The target was a YxeA family protein from Enterococcus: MKKIIFTALPFLLASGGIFYWYHDNYGTNDYYTKINQAGTRTYIGEGAGHKVYKYRYKLASFNACGEELDIDFNSRKDHPMKKDAYLIVHVNHKKGVMGWEEIAKSQLPKKAENHLN

The starting nanobody, numbered sequentially rather than by an antibody scheme, was: QVQLVESGGGSVQAGGSLRLSCAASGSLSSFNLVGWFRQAPGKEREGVAALRTADGDPYYANSVKGRFTVSLDNAKNTVYLQMNSLKPEDTALYYCAATEVDILRTLVRGFYDYWGQGTQVTVSA

The two are predicted to dock like this:
């Protein structure tokens, strides 16, 4: 029983180290923003003999603590994002913006909402 | 690996000025953002000023706007912090920091991966 405890501890420590590494490299923190701009229609590249465009947005975003992070991202398609929409943005501290989804105003943390209005 | 070394700290009376320098062992243009943080005794490290290396676009904490200026000299591979109208509450250990993350502006310390050792600034009343 004592030997089982001594052999299990190194595996628990290694598992913790692997979890930390994964979270540090792929984990995200949430930031909140508002589509308060028209966006800039931006040339992205060529596809199937046609130019591809998306709308580029440079927006202030705020976490639940009210800390600012200014982001630069493109719309998913060649049309502007919905005016005055609120987004939750998933940001990794090494990789930047990983993704985003539209949310209701009621889902904003209070400190982020205070900055966005 | 790039090393950041601060200099120019010291003691000054309130209302005075200091200029901090941060020299890098590698090209500062390889980073996206470079800037300054500070930590007063008993407080958390906070962002002071930063700029984008590509265009020199600066960003400041509200507590230092109008008093501090961050700038980059690409030829000397050095980032500066000009601190004017210094107050006792500006007393802190000042750190140079840099990041490669693709973000327009941030003073959130968790986004900065490269740090200097710090230089002390003391402002007496």
């Amino acid at each position: 029983m004592k030997k089982i405890i001594f052999t299990a501890l190194p595996f628990l420590l290694a598992s913790g180290g692997i979890f930390y590494w994964y979270h540090d490299n792929y984990g995200t923190n949430d930031y909140y923003t508002k589509i308060n701009q028209a966006g800039t229609r931006t040339y992205i590249g060529e596809g199937a003999g046609h130019k591809v465009y998306k709308y580029r947005y440079k927006l202030a975003s705020f976490n639940a603590c009210g800390e600012e992070l200014d982001i630069d991202f493109n719309s998913r398609k060649d049309h502007p994002m919905k005016k005055d929409a609120y987004l939750i943005v998933h940001v990794n501290h090494k990789k930047g913006v990983m993704g985003w989804e539209e949310i209701a105003k009621s889902q904003l943390p209070k400190k982020a909402e205070n900055h966005l209005n | 690996q790039v090393q950041l070394v601060e200099s120019g700290g010291g003691s000054v009376q309130a209302g005075g000025s200091l200029r901090l320098s941060c020299a890098a062992s590698g090209s500062l243009s390889s980073f996206n953002l470079v800037g300054w943080f500070r930590q007063a005794p008993g407080k958390e490290r906070e962002g002071v000023a930063a700029l984008r290396t590509a265009d020199g676009d600066p960003y400041y904490a509200n507590s230092v706007k109008g008093r501090f200026t961050v700038s980059l000299d690409n030829a000397k591979n050095t980032v500066y912090l000009q601190m004017n109208s210094l107050k006792p509450e500006d007393t802190a250990l000042y750190y140079c920091a840099a990041t490669e993350v693709d973000i327009l502006r941030t003073l959130v310390r968790g986004f900065y991966d490269y740090w200097g050792q710090g230089t002390q600034v003391t402002v007496s009343a």

All structures and outcomes here were computed predictions, with nothing measured in a lab.

## Candidate 1: positions 104, 106, 108

Leu104→Asp, Thr106→Leu and Val108→Phe changed the binder's CDR3 loop. Leu104 had lain against the target's Lys58, Asp70, Ile71 and Asp72, pairing backbones with Asp70. Thr106 had touched target Leu69, and Val108 target Glu67.

Edited this way, the binder was predicted to bind far less strongly. No reliable pose emerged, though the larger residues at 106 and 108 may have crowded the target strand.

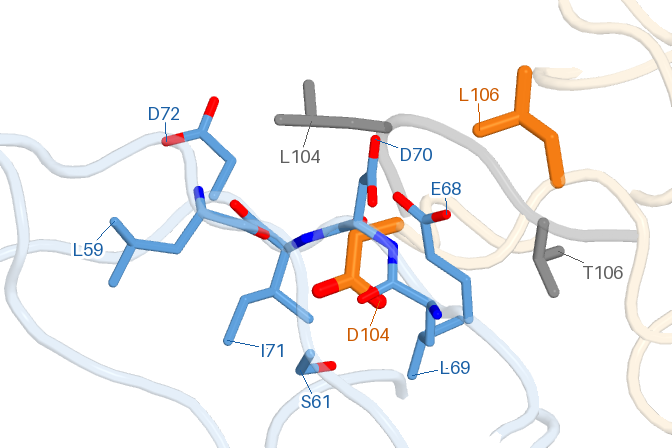
Leu104→Asp and Thr106→Leu overlaid on the earlier pose, with old side chains gray, new ones orange, and target residues including Leu69 and Asp70 blue. These views use one predicted model apiece and draw its polar contacts as dashes; the discussion ignores those that don't recur across predictions.

## Candidate 2: positions 56, 101, 110

Gly56→Asp altered a CDR2 position with no lasting contact, Val101→Asn replaced a residue resting on target Lys94, and Gly110→Glu replaced one whose backbone hydrogen-bonded to target His93.

When these entered the starting design, predicted binding declined sharply. The complex was too uncertain to explain why, but asparagine may have suited Lys94's hydrocarbon stem less well than valine.

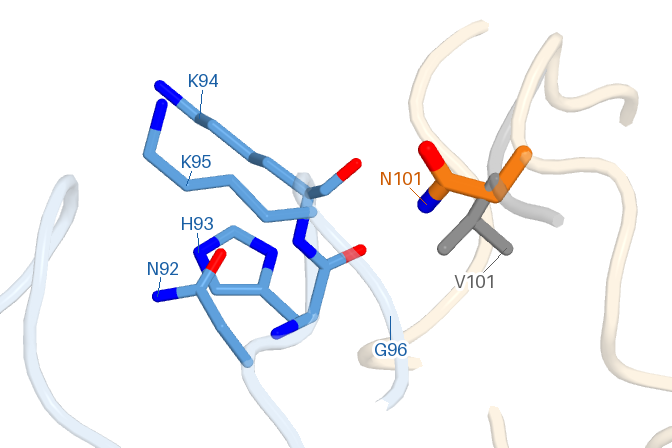
Val101→Asn on the earlier pose, near target His93, Lys94 and Lys95.

## Candidate 3: positions 105, 111, 113

The swaps were Arg105→Tyr, Phe111→Tyr and Asp113→Glu. Arg105 had held target Asp70 through a salt bridge and a backbone hydrogen bond. Phe111 had nestled among the target's Tyr31, Leu69, Val91 and His93, while Asp113 had grazed that histidine.

The nanobody ended up a far weaker binder in the prediction, without a dependable placement. Losing the salt bridge or pushing a hydroxyl into a largely nonpolar patch could have been responsible.

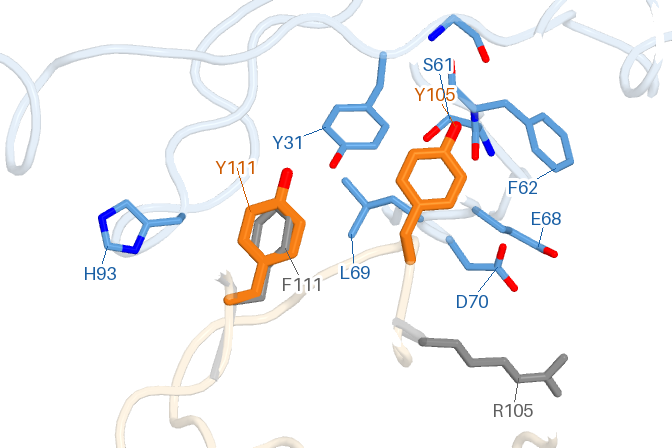
Phe111→Tyr and Arg105→Tyr on the earlier pose, with target Tyr31, Leu69, Asp70 and His93.

## Candidate 4: positions 59, 105, 113

Tyr59→Asn replaced a CDR2 residue hydrogen-bonded to target Glu68. Arg105→Asn changed the partner of target Asp70, and Asp113→Val a marginal neighbor of target His93.

Adding these was expected to make binding much weaker. New contacts could not be assigned, but the short asparagines plausibly failed to reach the two acidic side chains.

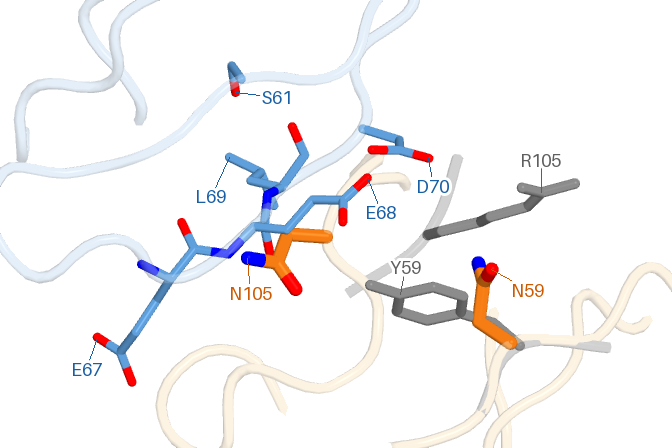
Arg105→Asn and Tyr59→Asn on the earlier pose, beside target Glu68 and Asp70.

## Candidate 5: positions 102, 110, 113

This candidate combined Asp102→Gln, Gly110→Leu and Asp113→Ser. Asp102 had lacked a steady partner. Gly110 had bonded to target His93 through its backbone, and Asp113 had only brushed it.

Against the starting design, the variant was predicted to bind far tighter, and it became the current lead. Leu110 now lay against His93, while Gln102 and Ser113 made no persistent contact. The added packing may have helped, as may shedding two negative charges near an acidic target strand, but no swap was tested alone.

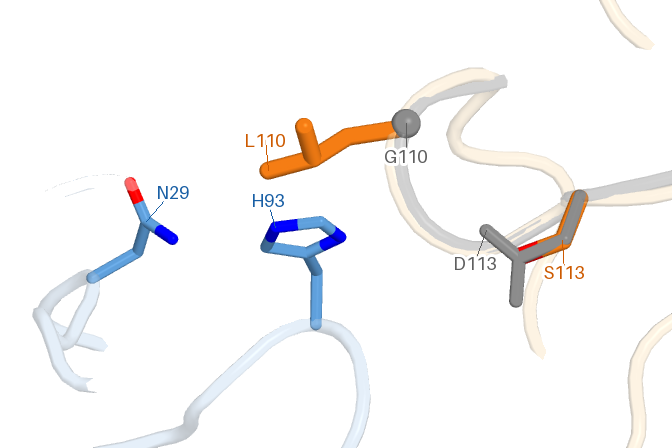
Gly110→Leu and Asp113→Ser with target Asn29 and His93.

## Candidate 6: positions 103, 104, 108

Ile103→Leu, Leu104→Asp and Val108→Leu changed residues that had rested, respectively, on the target's Leu69, the patch around Asp70, and Glu67.

With these swaps, the current lead was predicted to bind much less strongly, and its pose became uncertain. Altered branching at 103 might have spoiled the fit against Leu69, although the contacts could not establish a cause.

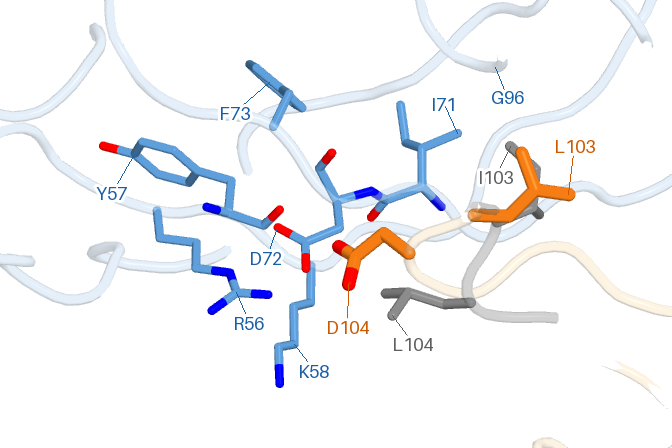
Ile103→Leu and Leu104→Asp on the earlier pose, near target Lys58, Ile71 and Asp72.

## Candidate 7: positions 105, 106, 107

The swaps were Arg105→Lys, Thr106→Ile and Leu107→Lys. Arg105 had paired with target Asp70. In the current lead, Thr106 had touched target Leu69 and hydrogen-bonded to the backbone of target Glu68, a residue Leu107 had skimmed.

Once they were introduced, modelled binding fell steeply, leaving no trustworthy pose. Isoleucine lacks threonine's hydroxyl, and lysine keeps arginine's charge without its geometry, so polar contacts may have suffered.

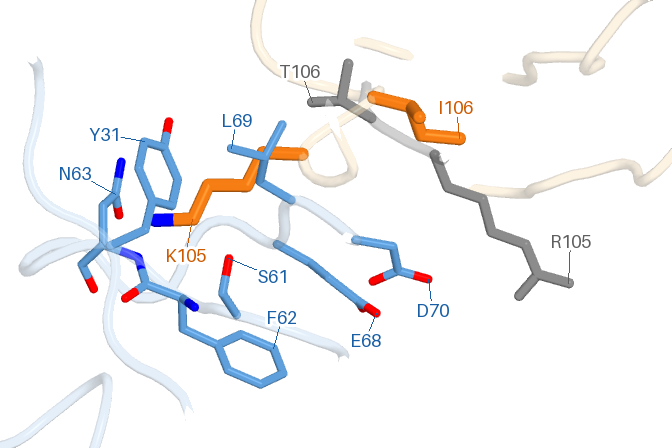
Arg105→Lys and Thr106→Ile on the earlier pose, along target Glu68, Leu69 and Asp70.

## Candidate 8: positions 104, 105, 110

Leu104→Asp and Arg105→Leu changed both residues whose backbones had paired with target Asp70. Leu110→Thr shortened the side chain lying on target His93.

The result was a far weaker predicted binder that could not be placed reliably. Adding an acid while removing the adjacent positive charge may have left the loop repelled by Asp70.

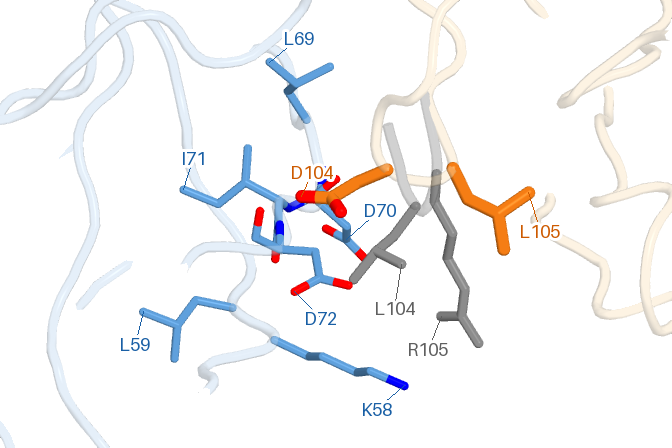
Leu104→Asp and Arg105→Leu on the earlier pose, with target Lys58, Asp70 and Asp72.

## Candidate 9: positions 104, 108, 109

Here Leu104→Asp and Val108→Leu came with Arg109→Pro. Leu104 had covered the target's Lys58 and Asp70 through Asp72, Val108 had met target Glu67, and Arg109 had made no steady contact.

Adding the three was expected to tighten binding, and this became the current lead. Asp104 formed a salt bridge with Lys58 and kept its backbone bond to Asp70, though it lost Ile71 and sat near the like-charged Asp72. Leu108 reached target Tyr31 as well as Glu67, while Pro109 had no regular partner. Elsewhere, binder Tyr59 lost its hydrogen bond to target Glu68, and binder Arg52 came close to the similarly positive Lys58.

Candidate 6 had shared two of these swaps, so the difference lay in keeping Ile103, gaining Pro109, or both. Proline may have stiffened the loop in a useful shape.

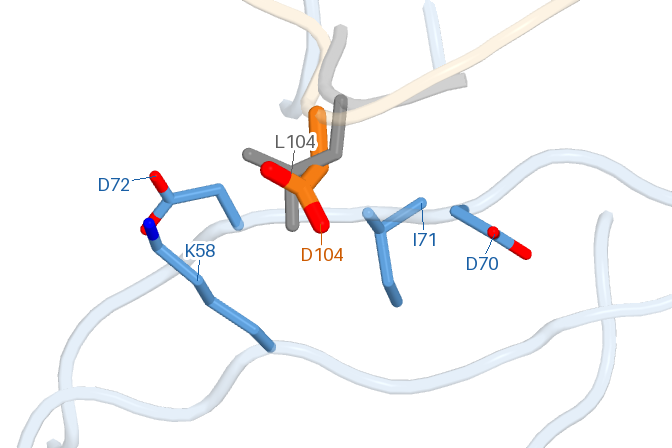
Leu104→Asp with target Lys58, Asp70, Ile71 and Asp72.

## Candidate 10: positions 59, 106, 108

Tyr59→Asn changed a residue now only grazing target Glu68. Thr106→Val removed a hydroxyl beside target Leu69, and Leu108→Ile reshaped the contact with target Tyr31 and Glu67.

Compared with the current lead, the variant bound far more weakly in the prediction. Its pose was unresolved, but branching nearer the backbone at 108 may have cost the reach to Tyr31.

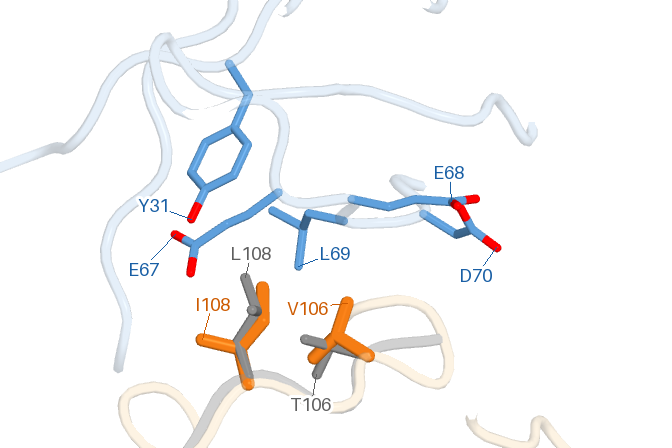
Leu108→Ile and Thr106→Val on the earlier pose, near target Tyr31, Glu67 and Leu69.

## Candidate 11: positions 103, 104, 110

Ile103→Met, Asp104→Glu and Leu110→Phe lengthened side chains that had met the target's Leu69, Lys58 and His93, respectively.

So edited, the binder was expected to hold the target far less strongly. No credible arrangement was found. Each swap preserved charge or nonpolar character, which suggested that size and shape mattered.

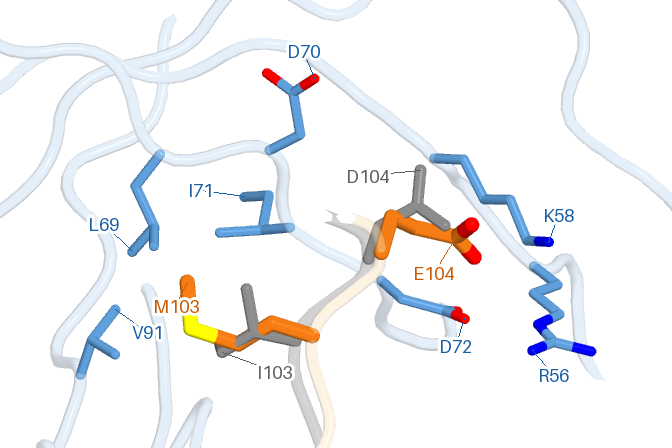
Asp104→Glu and Ile103→Met on the earlier pose, with target Lys58, Leu69 and Asp70.

## Candidate 12: positions 103, 104, 111

The swaps were Ile103→Leu, Asp104→Ala and Phe111→Ile. Ile103 and Phe111 had both leaned on target Leu69, and Asp104 had paired with target Lys58.

When they went into the current lead, computed binding dropped heavily, with no clear pose. Alanine cannot form the salt bridge, and isoleucine probably covered less of the nonpolar patch than the aromatic ring had.

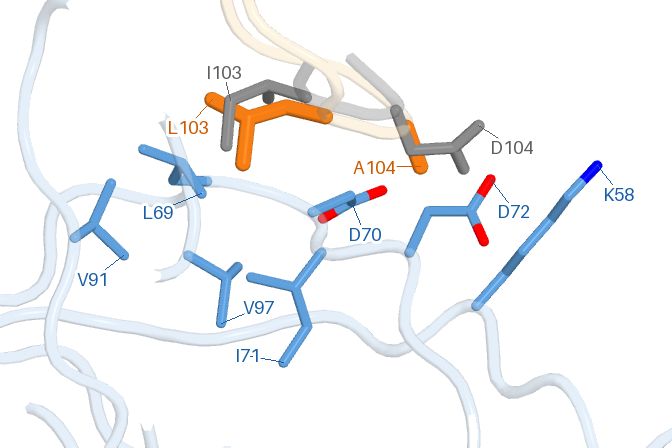
Asp104→Ala and Ile103→Leu beside target Lys58, Leu69 and Asp70.

## Candidate 13: positions 104, 108, 110

Asp104→Leu restored the original residue opposite target Lys58. Leu108→Pro changed the contact with target Tyr31 and Glu67, and Leu110→Glu the one with target His93.

These left a much weaker predicted binder whose contacts were indeterminate. Earlier leads had accommodated Leu104, so a backbone constrained at 108 or a new charge at 110 seemed likelier causes.

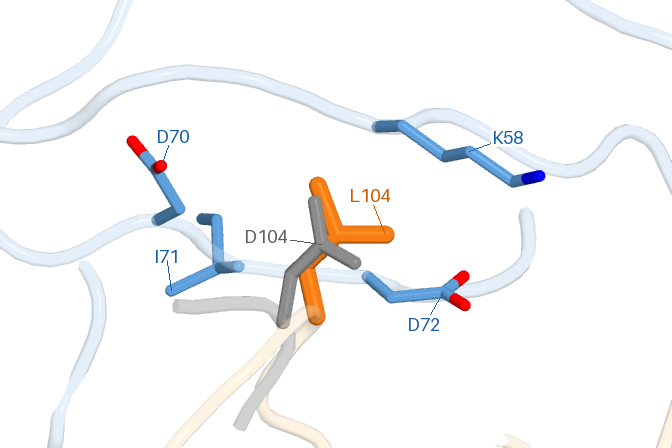
Asp104→Leu with target Lys58, Asp70, Ile71 and Asp72.

## Candidate 14: positions 104, 108, 110

Asp104→Glu extended the acid facing target Lys58, Leu108→Gly removed the side chain on target Tyr31 and Glu67, and Leu110→Phe enlarged the one on target His93.

Together they were predicted to make binding far weaker, and no pose was convincing. Glycine may have loosened the loop, but Glu104 and Phe110 were shared with candidate 11 and also remained suspects.

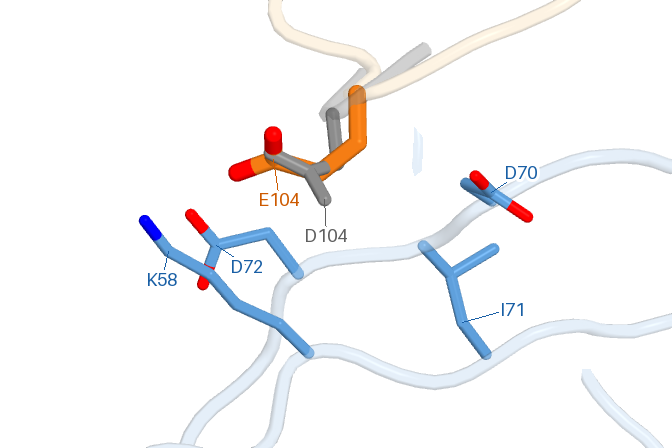
Asp104→Glu near target Lys58, Asp70 and Asp72.

## Candidate 15: positions 59, 110, 111

Tyr59→Glu put an acid where tyrosine had brushed target Glu68. Leu110→Gln and Phe111→Ser replaced both nonpolar side chains lying against target His93.

Relative to the current lead, the variant's computed binding was much weaker. Its placement was doubtful, but serine probably left the target's Tyr31, Leu69 and Val91 patch uncovered.

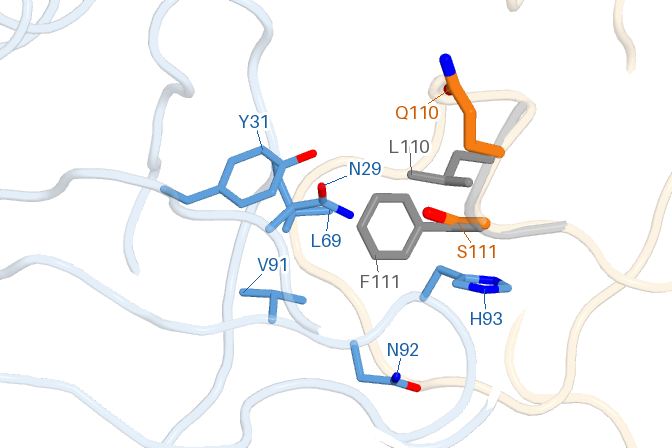
Phe111→Ser and Leu110→Gln on the earlier pose, with target Tyr31, Leu69, Val91 and His93.

## Candidate 16: positions 103, 104, 111

Ile103→Pro and Phe111→Met changed two neighbors of target Leu69, while Asp104→Asn neutralized the partner of target Lys58.

Carrying these swaps, the binder was predicted to bind far less strongly and had no settled pose. Proline may have distorted the adjacent backbone pairing, compounding the loss of a charge and an aromatic ring.

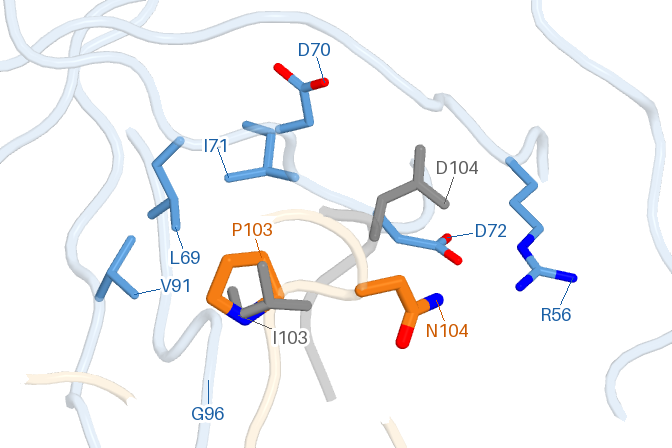
Asp104→Asn and Ile103→Pro on the earlier pose, along target Leu69 through Asp72.

## Candidate 17: positions 59, 104, 111

The swaps were Tyr59→Phe, Asp104→Val and Phe111→Leu. On the target, the old residues had respectively skimmed Glu68, bridged to Lys58 and covered the patch around Val91.

On their introduction, predicted binding declined greatly. No contacts could be trusted, but the missing salt bridge and smaller side chain at 111 were plausible costs.

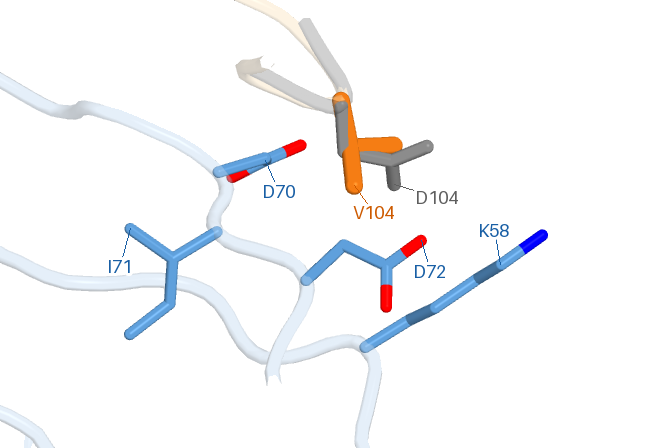
Asp104→Val beside target Lys58, Asp70 and Asp72.

## Candidate 18: positions 59, 105, 108

Tyr59→Arg, Arg105→His and Leu108→Tyr replaced a faint contact with target Glu68, a partner of target Asp70, and the residue resting on target Tyr31 and Glu67.

The nanobody came out a far weaker binder in the prediction, with no well-defined complex. Tyrosine may have been too bulky at 108, and mostly neutral histidine a poor match for Asp70.

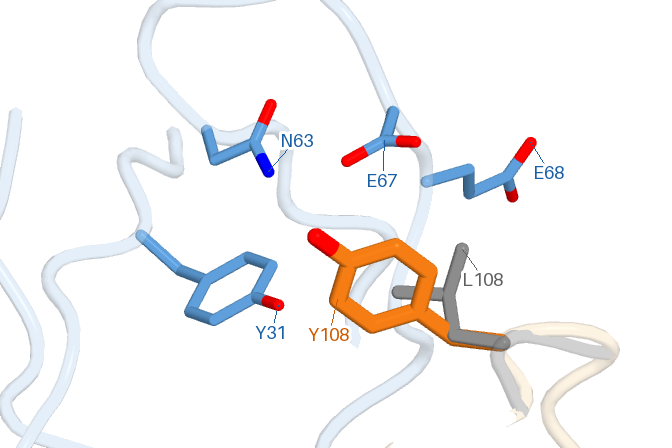
Leu108→Tyr on the earlier pose, near target Tyr31, Asn63, Glu67 and Glu68.

## What the predictions favored

Candidate 9 was the best design overall: QVQLVESGGGSVQAGGSLRLSCAASGSLSSFNLVGWFRQAPGKEREGVAALRTADGDPYYANSVKGRFTVSLDNAKNTVYLQMNSLKPEDTALYYCAATEVQIDRTLLPLFYSYWGQGTQVTVSA

It carried Asp102→Gln, Leu104→Asp, Val108→Leu, Arg109→Pro, Gly110→Leu and Asp113→Ser. It was predicted to bind far better than the start, with moderate confidence in the modelled interface.

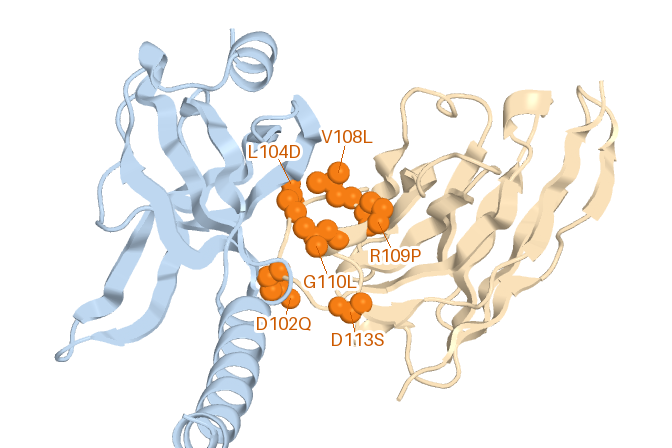
The final complex, with the target pale blue, the binder pale orange, and side chains changed from the start as orange spheres.

The predictions favored a CDR3 running along the target strand from Glu67 to Asp72, with the backbones of binder residues 104 and 105 bonded to target Asp70. Every lead kept arginine at 105 and threonine at 106. A short acid at 104 could pair with target Lys58, but it appeared in an improvement only alongside Ile103, Leu108 and Pro109.

Nonpolar binder side chains carried most of the remaining interface: Val101 on target Lys94, Ile103 on Leu69, Leu108 on Tyr31 and Glu67, Leu110 on His93, and the Phe111 ring among Tyr31, Leu69, Val91 and His93.

The predictions disfavored combinations that replaced binder Tyr59, Ile103, Arg105, Thr106 or Phe111, even conservatively, or that put an aromatic residue at 108 or a polar or aromatic one at 110. Because swaps always came in threes, these preferences applied to combinations, and no single residue was shown to be essential.